The target was a bacterial acylphosphatase, a small enzyme that hydrolyses acyl phosphates. The site on it was a stretch of helix, the loop leading into that helix and a second, proline-bearing loop nearby, with a little strand at the edge.

Here is the target sequence: MTHSPDELTLTTERGVRMRIYGTVQGVAFRAATVEQARALGLTGWVRNRTDGSVEIEAYGPRAQIGELIRWAHQGPPAASVSRVDVSELGPGEMPPADFSVRDTF

And here is the starting design, a minibinder of 72 residues: GMTDAEVTREYHHAVRAMETLVRLYRKFPELFDPADRKNFRESLVRWQALDVEYARRNGLVPTGKFTAADTQ

Nothing was measured at the bench; the structures and all effects on binding were model predictions.

Let me take you across the starting interface. In the binder's first helix, H13 hydrogen-bonded to the backbone of target P77, and T20 rested against that proline. Binder L24 lay on the target helix at A31, A32 and E35, while R23 and K27 made salt bridges to E35. The binder's connecting loop laid F28, L31 and F32 over target A28, A31, V34, E35 and V101, and its D33 paired with target R30. From the second helix, binder D36 reached both R30 and the target loop from G26 to A28.

In each round, a script made one or more replacements in the best design so far, which I'll call the incumbent. Replacements always refer to the binder.

We began with R23I, in the first helix, where the arginine had formed a salt bridge with target E35. With this swapped in, the binder was predicted to bind about as well as the incumbent, which stayed in place. The isoleucine only grazed E35. That salt bridge seemed dispensable, perhaps because binder K27 offered the same glutamate another partner.

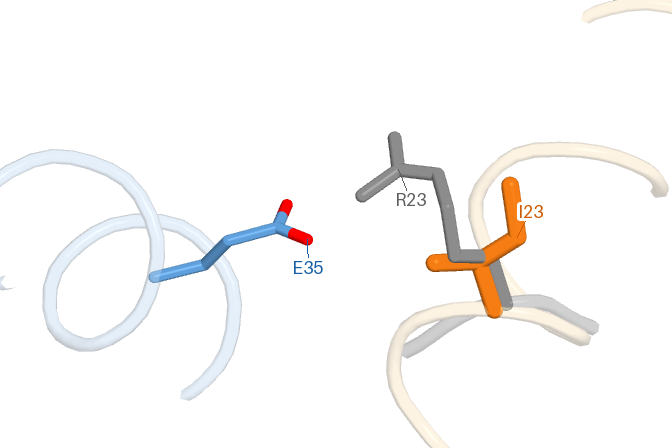
R23I is shown beside target E35, with the old side chain gray, the new one orange and the target blue, as in all the close-ups. Each close-up shows one of several predicted models, with close polar atoms joined by dashes; the text counts only contacts that most of the models share.

Next came L24Y, at the leucine lying across target A31, A32 and E35. Following this replacement, the target was predicted to be bound worse than by the incumbent, and the tyrosine was dropped. It had kept the leucine's contacts, reached A28 and hydrogen-bonded to E35. But look at the neighbors: binder T20 lost target P77, F28 lost V34, and F32 lost A28. The ring probably took up too much room and disturbed the fit around it.

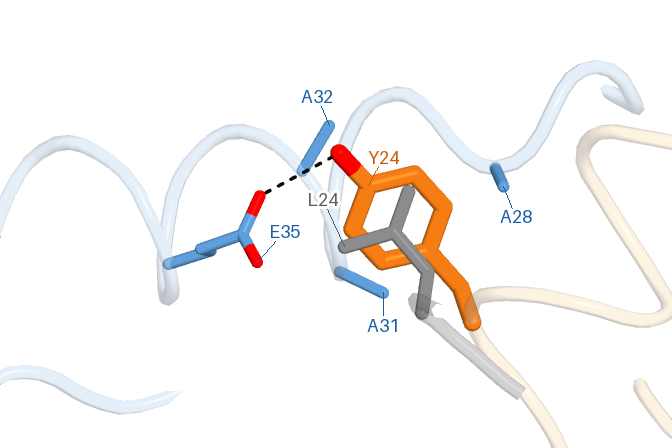
L24Y is shown with target A28, A31, A32 and E35.

The following round tried A17R, at a first-helix alanine that only brushed target P77. When it was applied, the modelled binding strengthened, and this design became the incumbent. The arginine lay against target A78. It showed no salt bridge, so the gain plausibly came from its hydrocarbon stem covering surface that alanine was too short to reach.

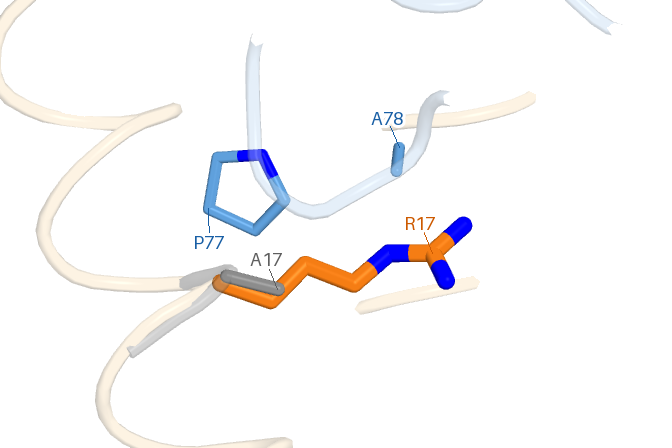
A17R is shown with target P77 and A78.

Then came a pair, R17V+D36E. The arginine had been touching target A78. The aspartate had touched G26, hydrogen-bonded to the backbone of V27 and A28, and paired with R30. With both swapped in, the design came out as a stronger predicted binder, and both were carried forward.

V17 now met target P77 as well as A78, a sensible place for a compact nonpolar side chain. E36 kept the R30 salt bridge and the A28 hydrogen bond, gave up the bond to V27, and nestled against G26 and A28. Elsewhere, binder R16 gained contact with P77, and F32 lost A31. Since the replacements arrived together, I can't give either the credit.

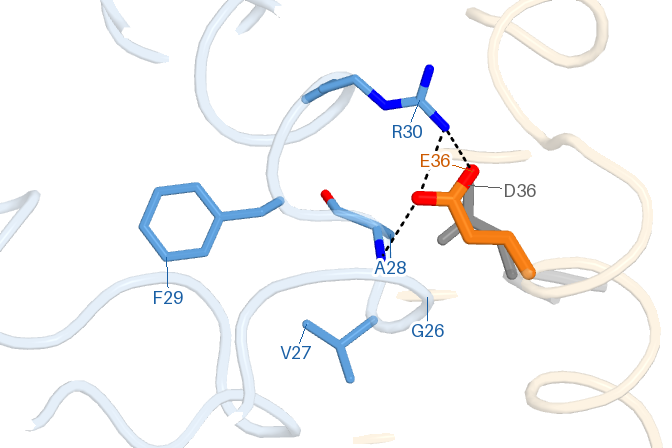
D36E, one replacement of the pair, is shown with target G26, V27, A28, F29 and R30.

In the binder's connecting loop, F32Y added a hydroxyl to a ring that rested on target A28. The target was then expected to be held less well, so phenylalanine stayed. The tyrosine found no lasting hold on the target. Binder Y25 moved in to touch and hydrogen-bond to A28, while L31 traded V34 for R30 and E36 lost its close fit against A28. My reading is that the polar hydroxyl sat poorly in this nonpolar spot and the surroundings rearranged.

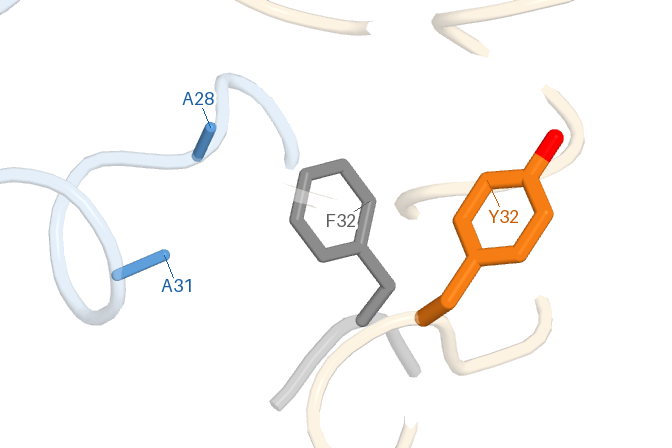
F32Y is shown with target A28 and A31.

L24F+N39Y changed both binder helices at once. The leucine had covered target A31, A32 and E35, and the asparagine had only skimmed G26 and V27. When the pair was applied, predicted binding weakened sharply, and neither was kept. F24 touched the same residues as leucine, and Y39 reached V27 and A78. Yet binder L31 came off V34, and F32 and E36 both lost their snug contact with A28. Crowding at position 24 would fit the tyrosine result, but this round could not separate the two rings.

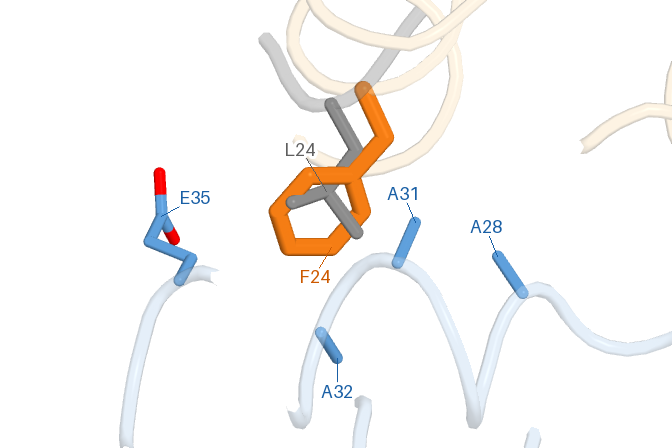
L24F, one replacement of the pair, is shown with target A28, A31, A32 and E35.

V45A trimmed a second-helix valine that had no consistent contact with the target. With alanine swapped in, the design was computed to bind much like the incumbent, which we retained. The alanine did not engage the target either, so there was presumably little at the interface to gain or lose.

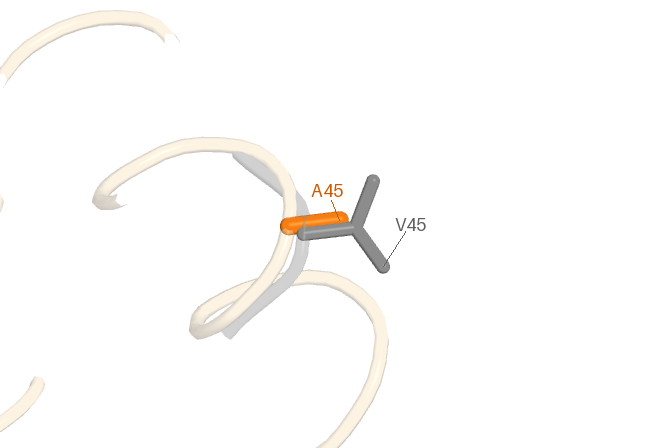
V45A is shown, with no target residue near enough to be drawn.

With L24V we returned to the leucine over target A31, A32 and E35. After this replacement, the target was predicted to be bound about as well as before, and the incumbent stood. Valine reached only A31, but binder R23 settled against E35 and F32 regained A31. Apparently the neighbors could make up for a smaller side chain here.

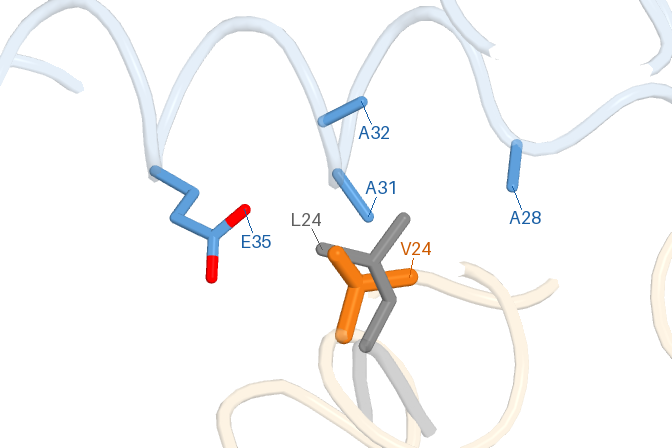
L24V is shown with target A28, A31, A32 and E35.

One helical turn away, T20W replaced the threonine resting on target P77. When it was applied, the modelled hold on the target weakened, and threonine was retained. The tryptophan spread over A32, P76 and P77, but binder R16 lost P77 and E36 no longer sat tight against A28. Tryptophan often stacks well on proline, yet here its bulk likely cost more than the added contact was worth.

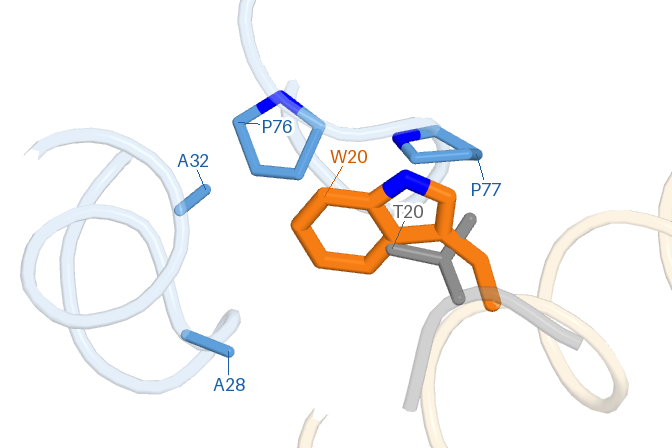
T20W is shown with target A28, A32, P76 and P77.

Then came L24W, again at the leucine spanning target A31, A32 and E35. Swapping it in gave a far weaker predicted binder, and it was discarded. The tryptophan touched A28 and A31 but left A32 and E35. Although binder N39 picked up G26, L31 lost V34, and F32 and E36 lost their close contact with A28, the same losses we saw with L24F+N39Y. Every design with a ring at position 24 had fared worse, while valine was tolerated, which suggested limited room above the target helix.

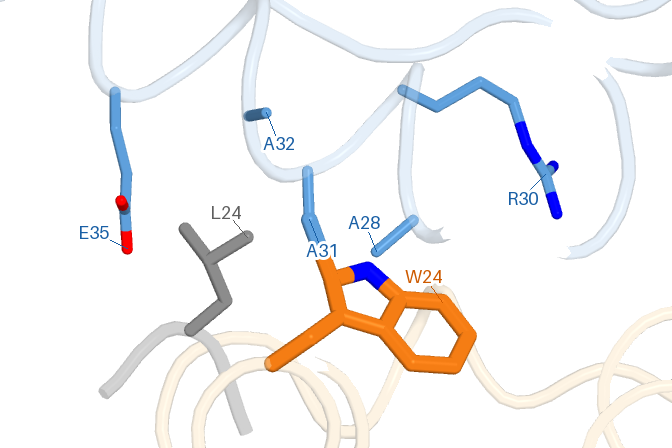
L24W is shown with target A28, R30, A31, A32 and E35.

Q72A changed the binder's C-terminal glutamine, which had no regular partner on the target. Following it, the target was expected to be bound about equally well, so the incumbent remained. The alanine also stayed clear of the target, and this end of the chain seemed to play little part.

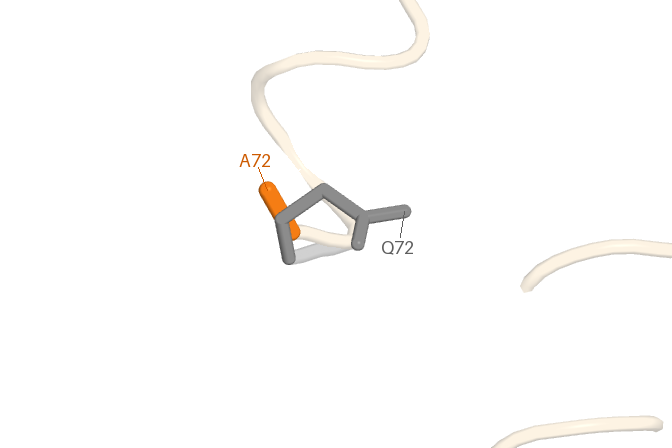
Q72A is shown without target residues, since none lies close enough.

Back in the first helix, L21F replaced a leucine that made only glancing contact with target A28. When it was applied, predicted binding strengthened, and the design took over as incumbent. The phenylalanine lay against V27, A28 and A78, bridging the two target loops, and binder E36 gained a hydrogen bond to the backbone of G26. Why might a ring suit position 21 and not 24? Probably because here it had unfilled nonpolar space to occupy, whereas at 24 leucine already met the target.

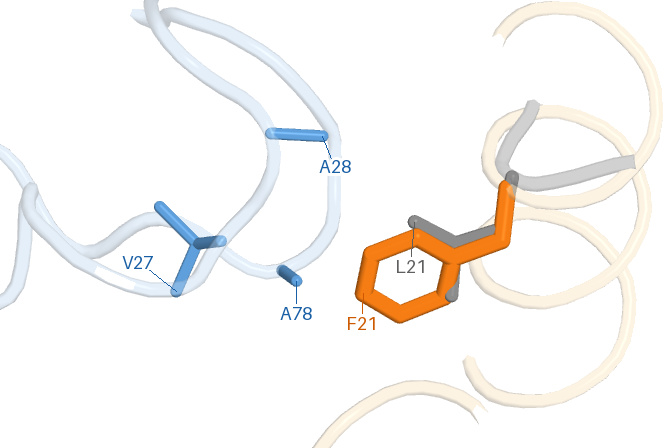
L21F is shown with target V27, A28 and A78.

E36L replaced the glutamate that lay against target G26 and A28, hydrogen-bonded to their backbone and paired with R30. With leucine swapped in, the design was predicted to bind about like the incumbent, and glutamate stayed. The polar interactions were gone, and binder F32 lost A28, but the leucine fitted against G26, V27 and A28. Nonpolar contact apparently compensated, so a negative charge was not essential here.

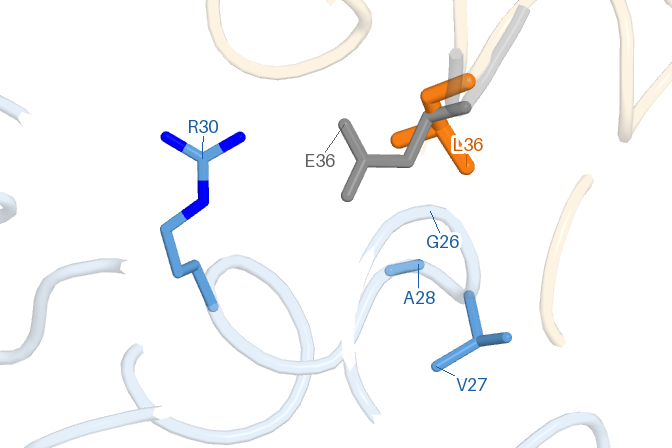
E36L is shown with target G26, V27, A28 and R30.

E36H started from that same glutamate, with its backbone hydrogen bonds and its bridge to target R30. Following the replacement, the target was computed to be bound less well, and histidine was not adopted. It touched G26 and V27 and kept the hydrogen bond to A28, but made no salt bridge. Binder D33 also lost its bridge to R30, and F28 lost E35. Perhaps the rigid polar ring matched neither glutamate's charge pairing nor leucine's nonpolar fit.

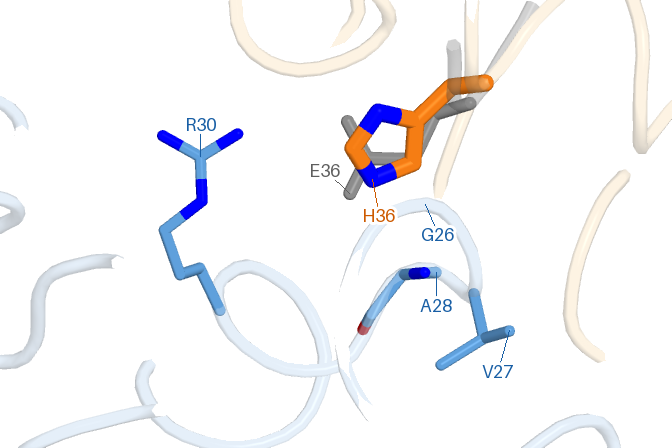
E36H is shown with target G26, V27, A28 and R30.

E36K put lysine in place of the glutamate that engaged target G26, A28 and R30. When it was applied, the modelled binding weakened greatly, and the incumbent was kept. The lysine lost the glutamate's contacts and brought a positive charge close to R30. Because neutral leucine had been tolerated, the likely problem was repulsion, with no contact on the loop to offset it.

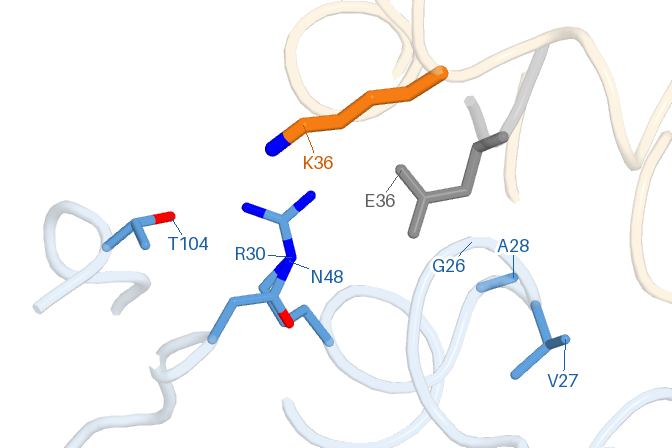
E36K is shown with target G26, V27, A28, R30, N48 and T104.

D33L+A35L altered the loop aspartate that paired with target R30 and a second-helix alanine that just brushed G26. With both swapped in, predicted binding ended up about level with the incumbent, and neither was carried forward. L33 hardly met R30, while L35 rested on G26 and the backbone of binder L31 hydrogen-bonded to R30. Binder F28 lost E35, and E36 lost its close fit to A28. Gains and losses may have cancelled, though the separate effects remained unknown.

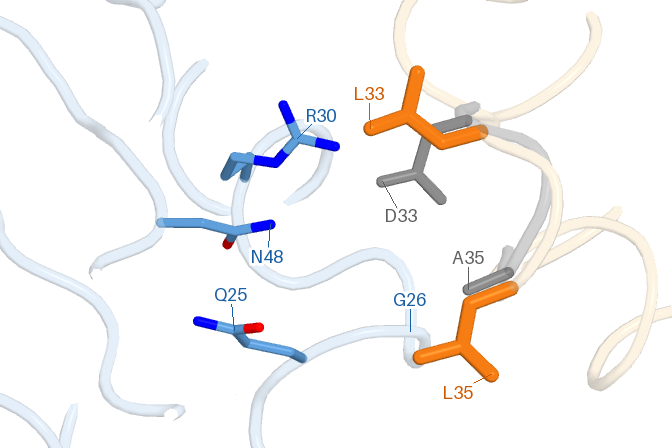
D33L+A35L is shown with target Q25, G26, R30 and N48.

The best design overall was therefore the one from the L21F round, carrying A17V+L21F+D36E relative to the start. It was predicted to bind far better than the starting design, and its modelled interface was a confident one.

Here is its sequence: GMTDAEVTREYHHAVRVMETFVRLYRKFPELFDPAERKNFRESLVRWQALDVEYARRNGLVPTGKFTAADTQ

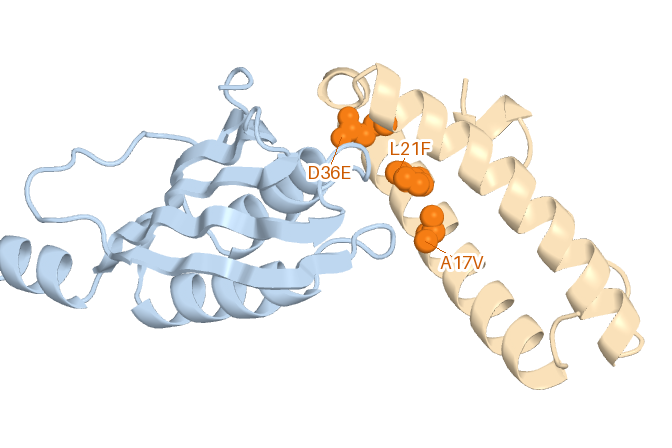
The whole final complex is shown with the target pale blue, the binder pale orange and the side chains that differ from the start as orange spheres.

So what did this target want from a binder? The predictions favored nonpolar coverage of its two loops: a side chain longer than alanine at binder position 17 to reach A78, and phenylalanine at 21 to span V27, A28 and A78. They favored modest size where the fit was already close, with threonine over tryptophan at 20 and leucine or valine over aromatic rings at 24. At 32, they preferred phenylalanine to tyrosine. Binder H13, R16, K27, F28, L31 and N39 also contributed contacts, but were never varied on their own.

At position 36, the predictions favored glutamate, which engaged the target's loop backbone and R30, or about equally leucine, which lay against that loop. Histidine there, and above all lysine, were the choices to avoid. The salt bridge from position 23 appeared optional, as did the one from 33, at least alongside A35L. Overall, the predictions favored filling open nonpolar space without crowding the contacts already made, and keeping positive charge away from target R30.